A nanobody against a HigA2-like helix-turn-helix protein

One glutamate on a helix of our target, a HigA2-like helix-turn-helix domain-containing protein from unclassified Betaproteobacteria, formed hydrogen bonds with two different loops of our starting nanobody. Every structure and binding outcome here came from computation rather than measurement.

The target sequence: MAAKPPSSRLRALLRARITRRIDELHLNRADAAEELGFTASQLTRLRADEDIFSLDRLVEAASAIGLAVRMTATRPYG

The starting nanobody: DVQLVESGGGLVQPGGSLRLSCAASGRTVSSYAMGWFRQAPGKEREFVVAISRNGITQDAVSLEGRFTISRDNAKNTVYLQINSLRPEDTAVYYCASAGRGGGAGVNLPGKYAYWGQGTLVTVSS

The two are predicted to dock like this:
Amino acid sequence: MAAKPPSSRLRALLRARITRRIDELHLNRADAAEELGFTASQLTRLRADEDIFSLDRLVEAASAIGLAVRMTATRPYG
Amino acid sequence: DVQLVESGGGLVQPGGSLRLSCAASGRTVSSYAMGWFRQAPGKEREFVVAISRNGITQDAVSLEGRFTISRDNAKNTVYLQINSLRPEDTAVYYCASAGRGGGAGVNLPGKYAYWGQGTLVTVSS
């Protein structure tokens, strides 16, 4: 049985990519929070890599700042 | 007294391109999220593309990047550039203005306070 929820890696990847995208856009803190639909506290916790956001919430936030999220599933062997 | 007036619709051939315009009055297009939606006969209204106050764009993934939004702040006008037109793109296209400037939720019709009356695009088959 996994020690972490099954989507933990996906959520961590999205948090990192969203944080990087905010930096790429050079948005100030207020504008970044507005674009993501986050409170100031939520933006702080996102940047601190806290695992408090659902996958749905992270996909929505990613879309809001211009990221296209694609997921694939492949068989374990080639 | 916010008004949005779309123009530029018409009959086009498959593979062609078209630019729609949305002239706004009663609010500044650069201060709010602006979006384009479309509705084909018998179908639900469908998100096409949007631009946030900060210029960040979102488009419907199913449309394969064929639709591009831009704005001209001096003319207080938003544009929809449609490329590689297909018969399936036949619809009434609506311009809409959100109540806020940020990009969260712009794919949802319920986030938009004002709507234009639409412009018809017909792509011949």

Numbering runs sequentially along each chain, not by an antibody scheme. That glutamate was Glu35, held by the binder's Ser52 and Asn54 in the CDR2 loop and by the backbone of Gly103 and Ala104 in CDR3. Also in CDR2, Arg53 formed salt bridges with target Asp31 and Glu34, Ile56 lay against target Leu25, Glu35 and Ile65, and Gln58 rested on target Ser63 and Ala64. Each trial edited the best design so far and was judged against it.

Trial 1. Arg53Ser, Asn54Pro and Gly101Lys rendered the binder far less potent in the prediction. Ser53 lost the salt bridges to target Asp31 and Glu34. Pro54 still touched target Glu35, but proline cannot donate hydrogen bonds, and those of Asn54 disappeared. In CDR3, Lys101 settled against target Glu34. The CDR2 losses probably outweighed that gain.

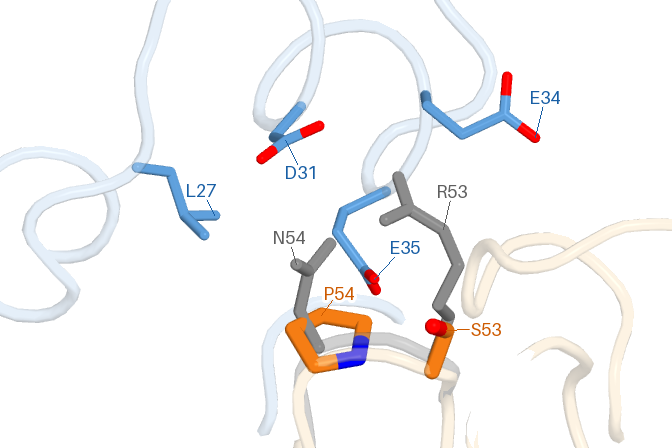
Asn54Pro and Arg53Ser, with old side chains gray, new ones orange, and target Leu27, Asp31, Glu34 and Glu35 blue. In every panel, a dashed line is a polar contact in that particular model; only those that persist from model to model count as bonds in the text.

Trial 2. The Ser52Glu, Gly101Lys and Gly103Arg variant was predicted to bind far less strongly. Ser52 and Gly103 had hydrogen-bonded to target Glu35, while Gly101 only grazed it and Glu34. The variant could not be placed reliably, so its contacts were unknown. Glu52 may have repelled target Glu35, though either long replacement for glycine could also have hurt.

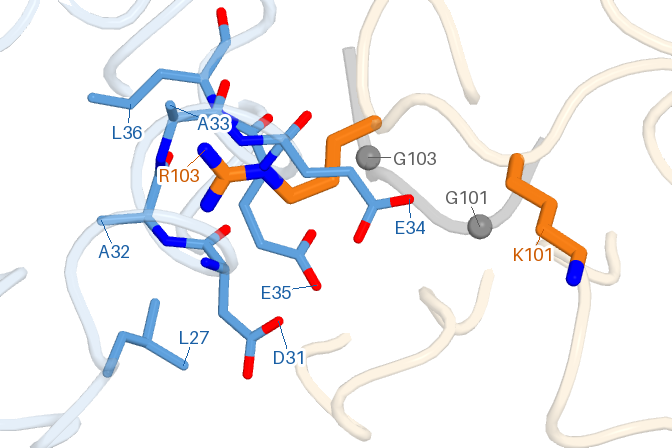
Gly103Arg and Gly101Lys, laid onto the earlier design's pose near target Asp31, Glu34 and Glu35.

Trial 3. Due to Gln58Arg and Gly103Asn, the modelled interaction was reinforced. Arg58 kept the packing against target Ser63 and Ala64 and added a salt bridge to Glu60, a natural partner for a long, positive side chain. Asn103 retained the backbone bond to target Glu35 and reached Ala64. Elsewhere, binder Ile56 met target Leu27 and binder Gly105 gained a backbone bond to target Glu60, although Asn54 lost part of its hold on target Glu35. Both edits were carried forward.

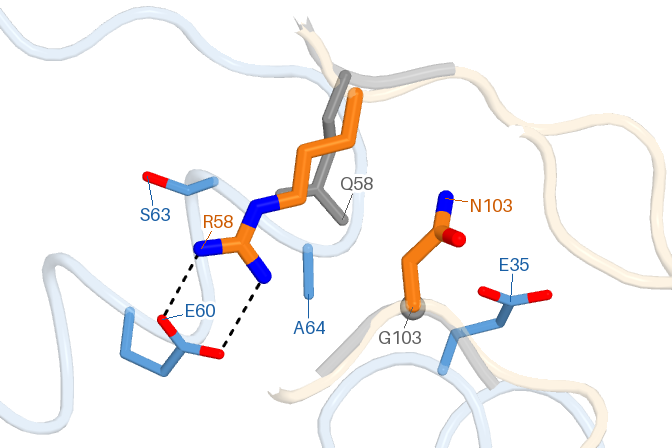
Gln58Arg and Gly103Asn with target Glu35, Glu60, Ser63 and Ala64.

Trial 4. Following Arg53Tyr, Asn54Lys and Gly105Tyr, the target was expected to be bound far worse than by the best design so far. The old residues had supplied, respectively, salt bridges to target Asp31 and Glu34, a hydrogen bond to Glu35 and a backbone bond to Glu60. With no dependable structure, we could not tell what had replaced them.

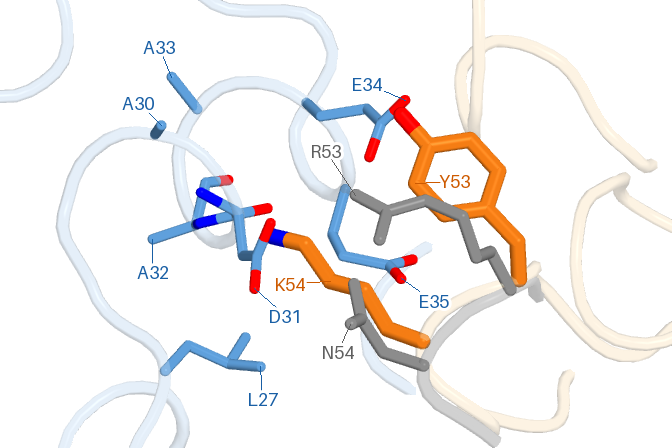
Arg53Tyr and Asn54Lys, overlaid on the earlier pose beside target Leu27, Asp31, Glu34 and Glu35.

Trial 5. The Gly101Arg variant's predicted engagement with the target faded. Glycine had brushed target Glu34 and Glu35, and arginine merely brushed Glu34, forming no salt bridge. Meanwhile, binder Ala104 lost its bond to the backbone of target Glu35. Replacing a flexible glycine may have shifted this version of the loop with nothing in return.

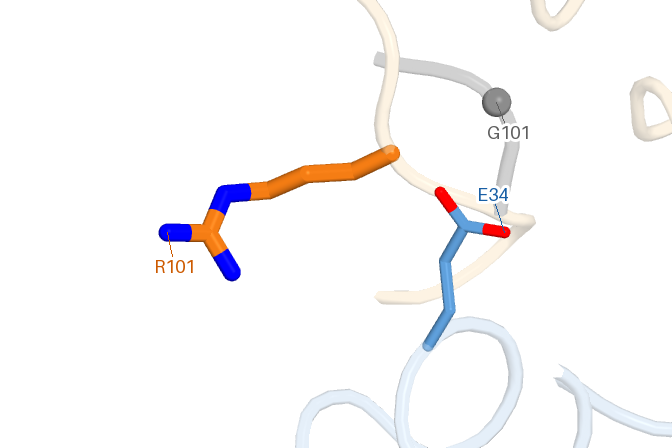
Gly101Arg beside target Glu34.

Trial 6. Once Arg58Glu, Ala104Val and Ala113Asp were made, the binder was predicted to grip far more loosely. Arg58 had paired with target Glu60, Ala104 had bonded backbone to backbone with target Glu35, and Ala113 had made no lasting contact. No trustworthy pose emerged. Repulsion between Glu58 and target Glu60 was plausible, as was crowding by the branched valine.

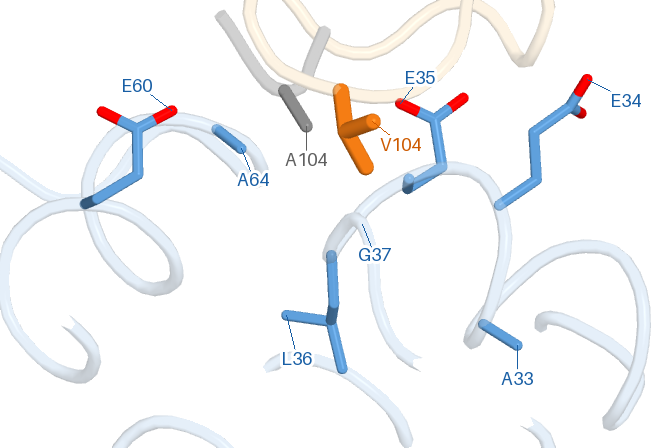
Ala104Val, superimposed on the earlier pose near target Glu35, Leu36, Gly37, Glu60 and Ala64.

Trial 7. Gly102Ser and Asn103Asp left the binder much less potent, by prediction. Gly102 had skimmed target Glu34 and Glu35, and Asn103 had linked target Glu35 and Ala64. The new arrangement was uncertain. Aspartate may have brought negative charge too close to those glutamates, or the loop may have needed glycine's freedom at 102.

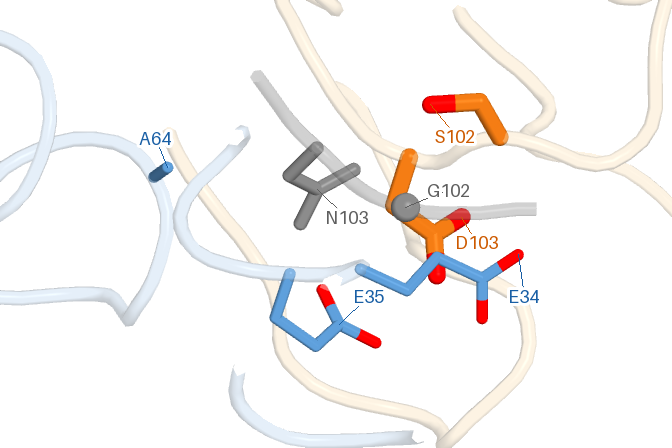
Asn103Asp and Gly102Ser, laid onto the earlier pose with target Glu34, Glu35 and Ala64.

Trial 8. The Arg58Gln variant was computed to bind less strongly. Glutamine still touched target Ser63 but gave up the Glu60 salt bridge and the Ala64 packing. Binder Gly105 also let go of target Glu60, while Asn103 gained a hydrogen bond to the backbone of target Ala64. This reversal isolated one edit from trial 3 and showed us that Arg58 itself contributed.

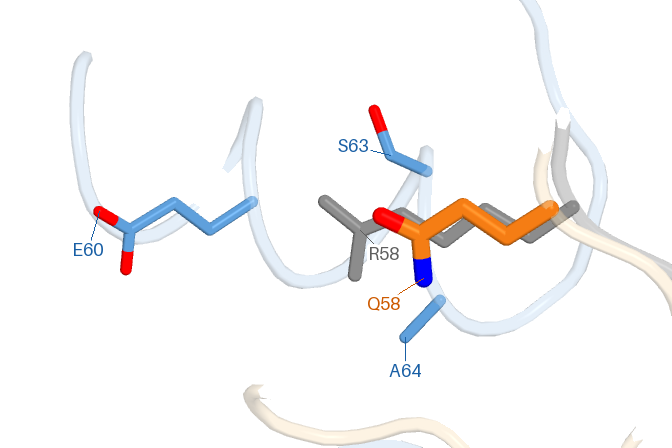
Arg58Gln with target Glu60, Ser63 and Ala64.

Trial 9. With Thr57Gly and Gly101Leu, the predicted interaction was severely undermined. Thr57 in CDR2 had only grazed target Gly66, as Gly101 had target Glu34 and Glu35, and the variant had no reliable placement. Such slight contacts did not explain so large a loss.

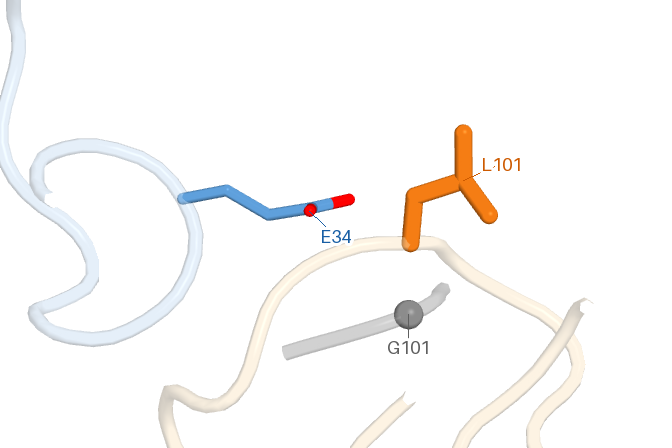
Gly101Leu, overlaid on the earlier pose beside target Glu34.

Trial 10. Following Asn54Lys, Gly101Arg and Gly105Tyr, the target was predicted to be bound better than by the best design so far. Position 54 traded its hydrogen bond to target Glu35 and its contact with Leu27 for a salt bridge to Asp31. Arg101 now lay against target Glu34. Tyr105 kept the backbone bond to target Glu60 and added packing against Arg57 and Glu60, offering a surface that glycine lacked. Since Gly101Arg alone had hurt, its effect apparently depended on its company. All three edits were carried forward.

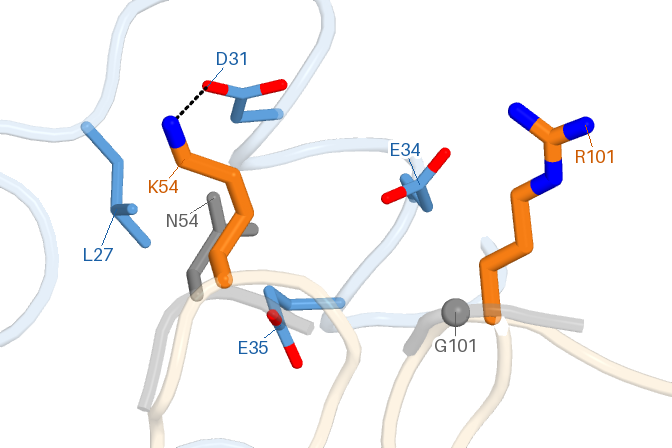
Asn54Lys and Gly101Arg with target Leu27, Asp31, Glu34 and Glu35.

Trial 11. In the Arg58Gln, Arg101Gly and Tyr105Gly variant, modelled engagement faded sharply. Gln58 touched only target Ser63, without the salt bridge to Glu60. The glycines scarcely reached the target, where the larger side chains had covered its Glu34, Arg57 and Glu60. Lost charge pairing and lost packing probably both mattered, in unknown shares.

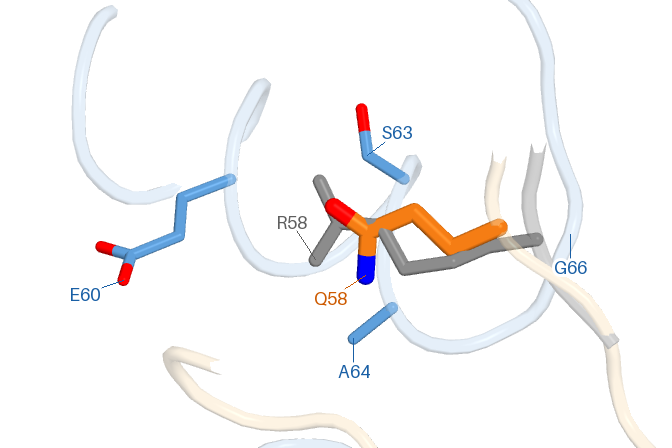
Arg58Gln beside target Glu60, Ser63, Ala64 and Gly66.

Trial 12. Once Arg53Lys was made, the computed grip became far looser. Arginine had bridged target Asp31 and Glu34, whereas lysine reached only Glu34. Binder Arg58 also slipped off target Ala64, and binder Ala104 lost its backbone bond to target Glu35. The charge was unchanged, so the ability of arginine's broad, flat tip to span both acids probably mattered.

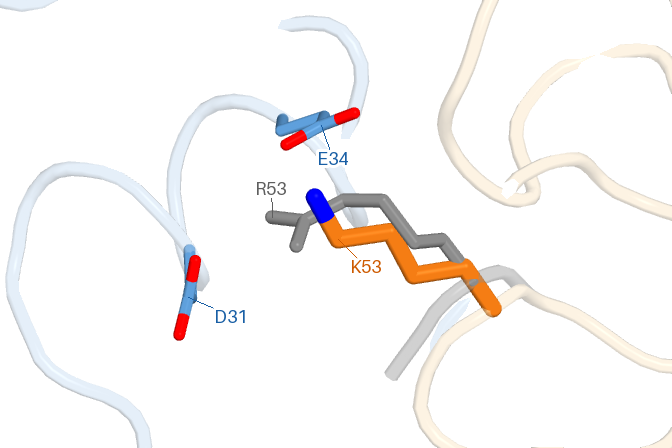
Arg53Lys with target Asp31 and Glu34.

Trial 13. Arg53Tyr rendered the binder more potent in the prediction. In place of the salt bridges, tyrosine hydrogen-bonded to target Asp31 and lay across Asp31, Glu34 and Glu35, again suggesting that breadth counted for more than charge. Target Glu34 gained a salt bridge with binder Arg100 and a backbone bond with Arg101, and binder Lys54 reached target Leu27. The edit was carried forward. Notice that this design differed from the trial 4 variant only by Arg101, so a residue that hurt in trial 5 was important here.

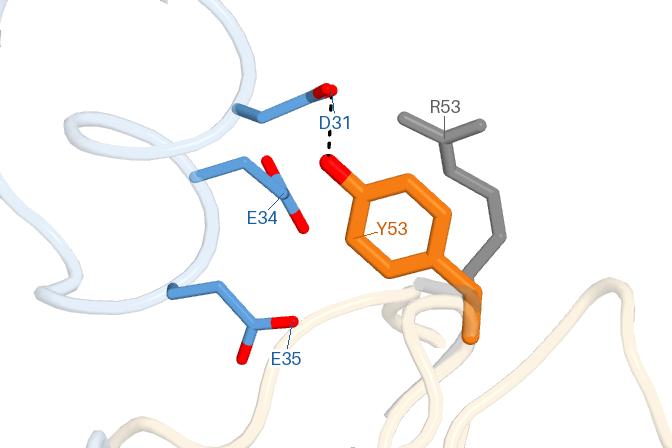
Arg53Tyr with target Asp31, Glu34 and Glu35.

Trial 14. The Ile56Arg variant was expected to bind far less strongly. Isoleucine had nestled among target Leu25, Leu27, Ile65 and Glu35, and no credible pose was found with arginine. Most likely this largely hydrophobic patch could not accommodate a long, charged side chain, however acidic its surroundings.

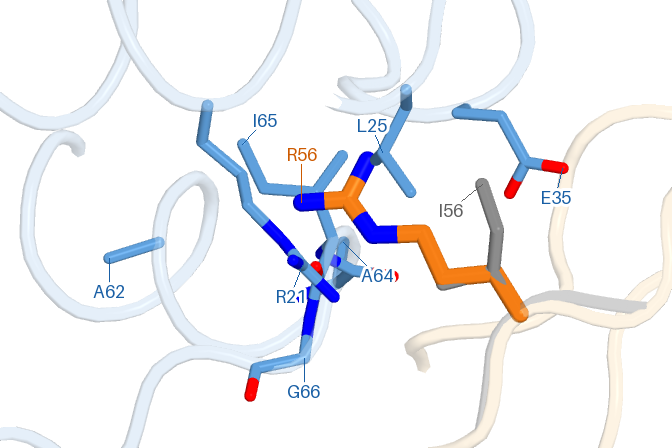
Ile56Arg, laid onto the earlier pose near target Arg21, Leu25, Glu35 and Ile65.

Trial 15. Due to Tyr53His and Tyr105Phe, the modelled interaction was greatly undermined. Besides packing, Tyr53 had hydrogen-bonded to target Asp31, and Tyr105 by now to target Arg57. Both replacements kept a ring but lacked the hydroxyl. Losing those bonds may have been the cause, but the variant's pose was uncertain and neither edit was tried alone.

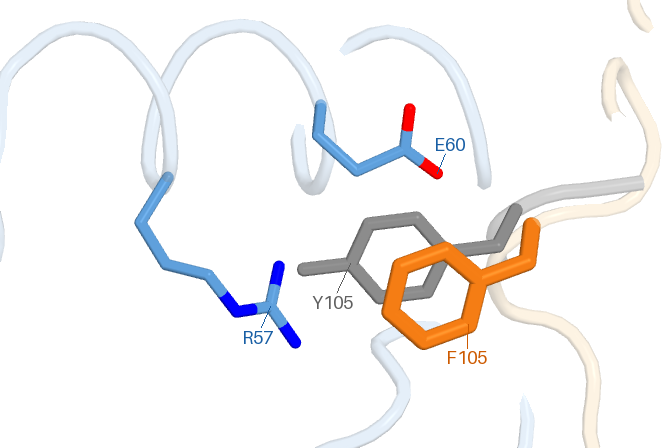
Tyr105Phe, superimposed on the earlier pose with target Arg57 and Glu60.

Trial 16. Following Arg58Leu, Gly102Trp and Asn103Leu, the target was predicted to be bound far worse. Arg58 had paired with target Glu60, Gly102 had made a backbone bond to target Glu34, and Asn103 had bonded to target Glu35 and Ala64. The new contacts could not be established. Leucine side chains offer no polar bonds, however, and tryptophan may have crowded a loop running close to the target.

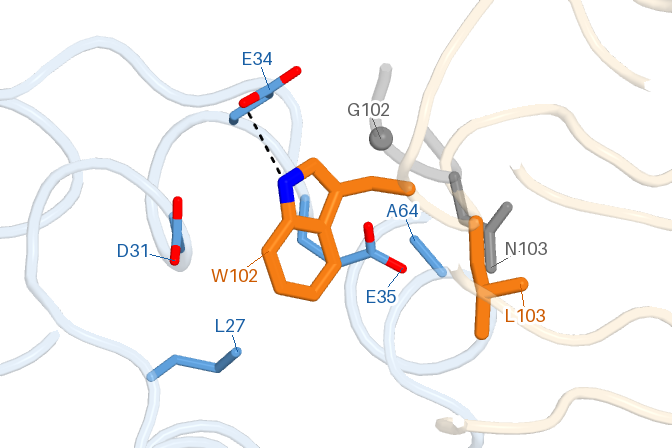
Gly102Trp and Asn103Leu, overlaid on the earlier pose near target Glu34, Glu35 and Ala64.

Trial 17. The Lys54Leu variant's predicted engagement remained about steady. Lysine had touched target Leu27 and formed a salt bridge with Asp31, while leucine rested against Asp31 and Glu35. Packing apparently made up for the lost charge pair. The best design so far kept Lys54.

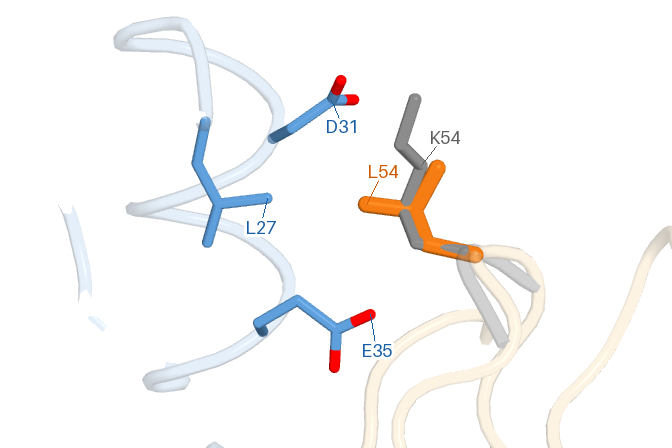
Lys54Leu with target Leu27, Asp31 and Glu35.

The best design overall came from trial 13. It carried Arg53Tyr, Asn54Lys, Gln58Arg, Gly101Arg, Gly103Asn and Gly105Tyr, had a confidently modelled interface, and was predicted to bind far better than the starting nanobody.

Its sequence: DVQLVESGGGLVQPGGSLRLSCAASGRTVSSYAMGWFRQAPGKEREFVVAISYKGITRDAVSLEGRFTISRDNAKNTVYLQINSLRPEDTAVYYCASAGRRGNAYVNLPGKYAYWGQGTLVTVSS

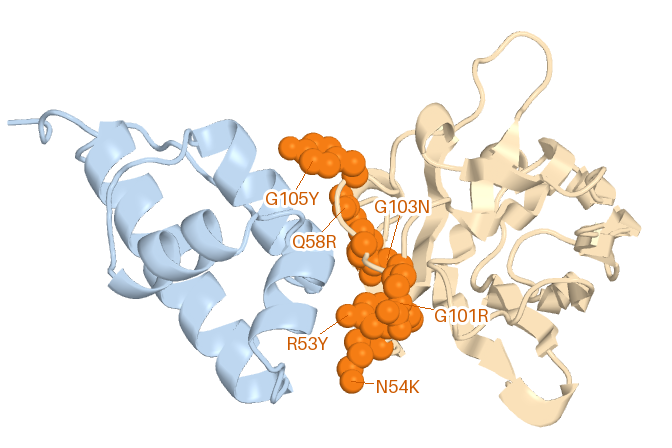
The whole final complex, with the target pale blue, the binder pale orange, and side chains that differ from the start as orange spheres.

So what did this target want from a binder? In CDR2, the predictions favored a broad side chain at 53 spanning target Asp31 and Glu34, with tyrosine best when Arg101 was present. They favored hydrophobic Ile56 against target Leu25, Leu27 and Ile65, and positive Arg58 opposite target Glu60. Small, polar Ser52 supplied a hydrogen bond to target Glu35, while position 54 accepted lysine or leucine.

In CDR3, the favored design held target Glu34 and Glu35 through backbone bonds from residues 101 to 104, with small side chains at 102 and 104. Binder Arg100 paired with target Glu34, Asn103 reached target Ala64, and Tyr105 covered target Arg57 and Glu60, although the evidence for those last two binder residues came from combined edits.

The predictions argued against lysine at 53, arginine at 56 and glutamine at 58. Less directly, they argued against acids at 52, 58 or 103, extra bulk at 102 or 104, and replacing both interface tyrosines. Even on this acidic surface, positive charge was not enough: the predictions favored it where the side chain reached a partner and the backbone bonds from CDR3 survived.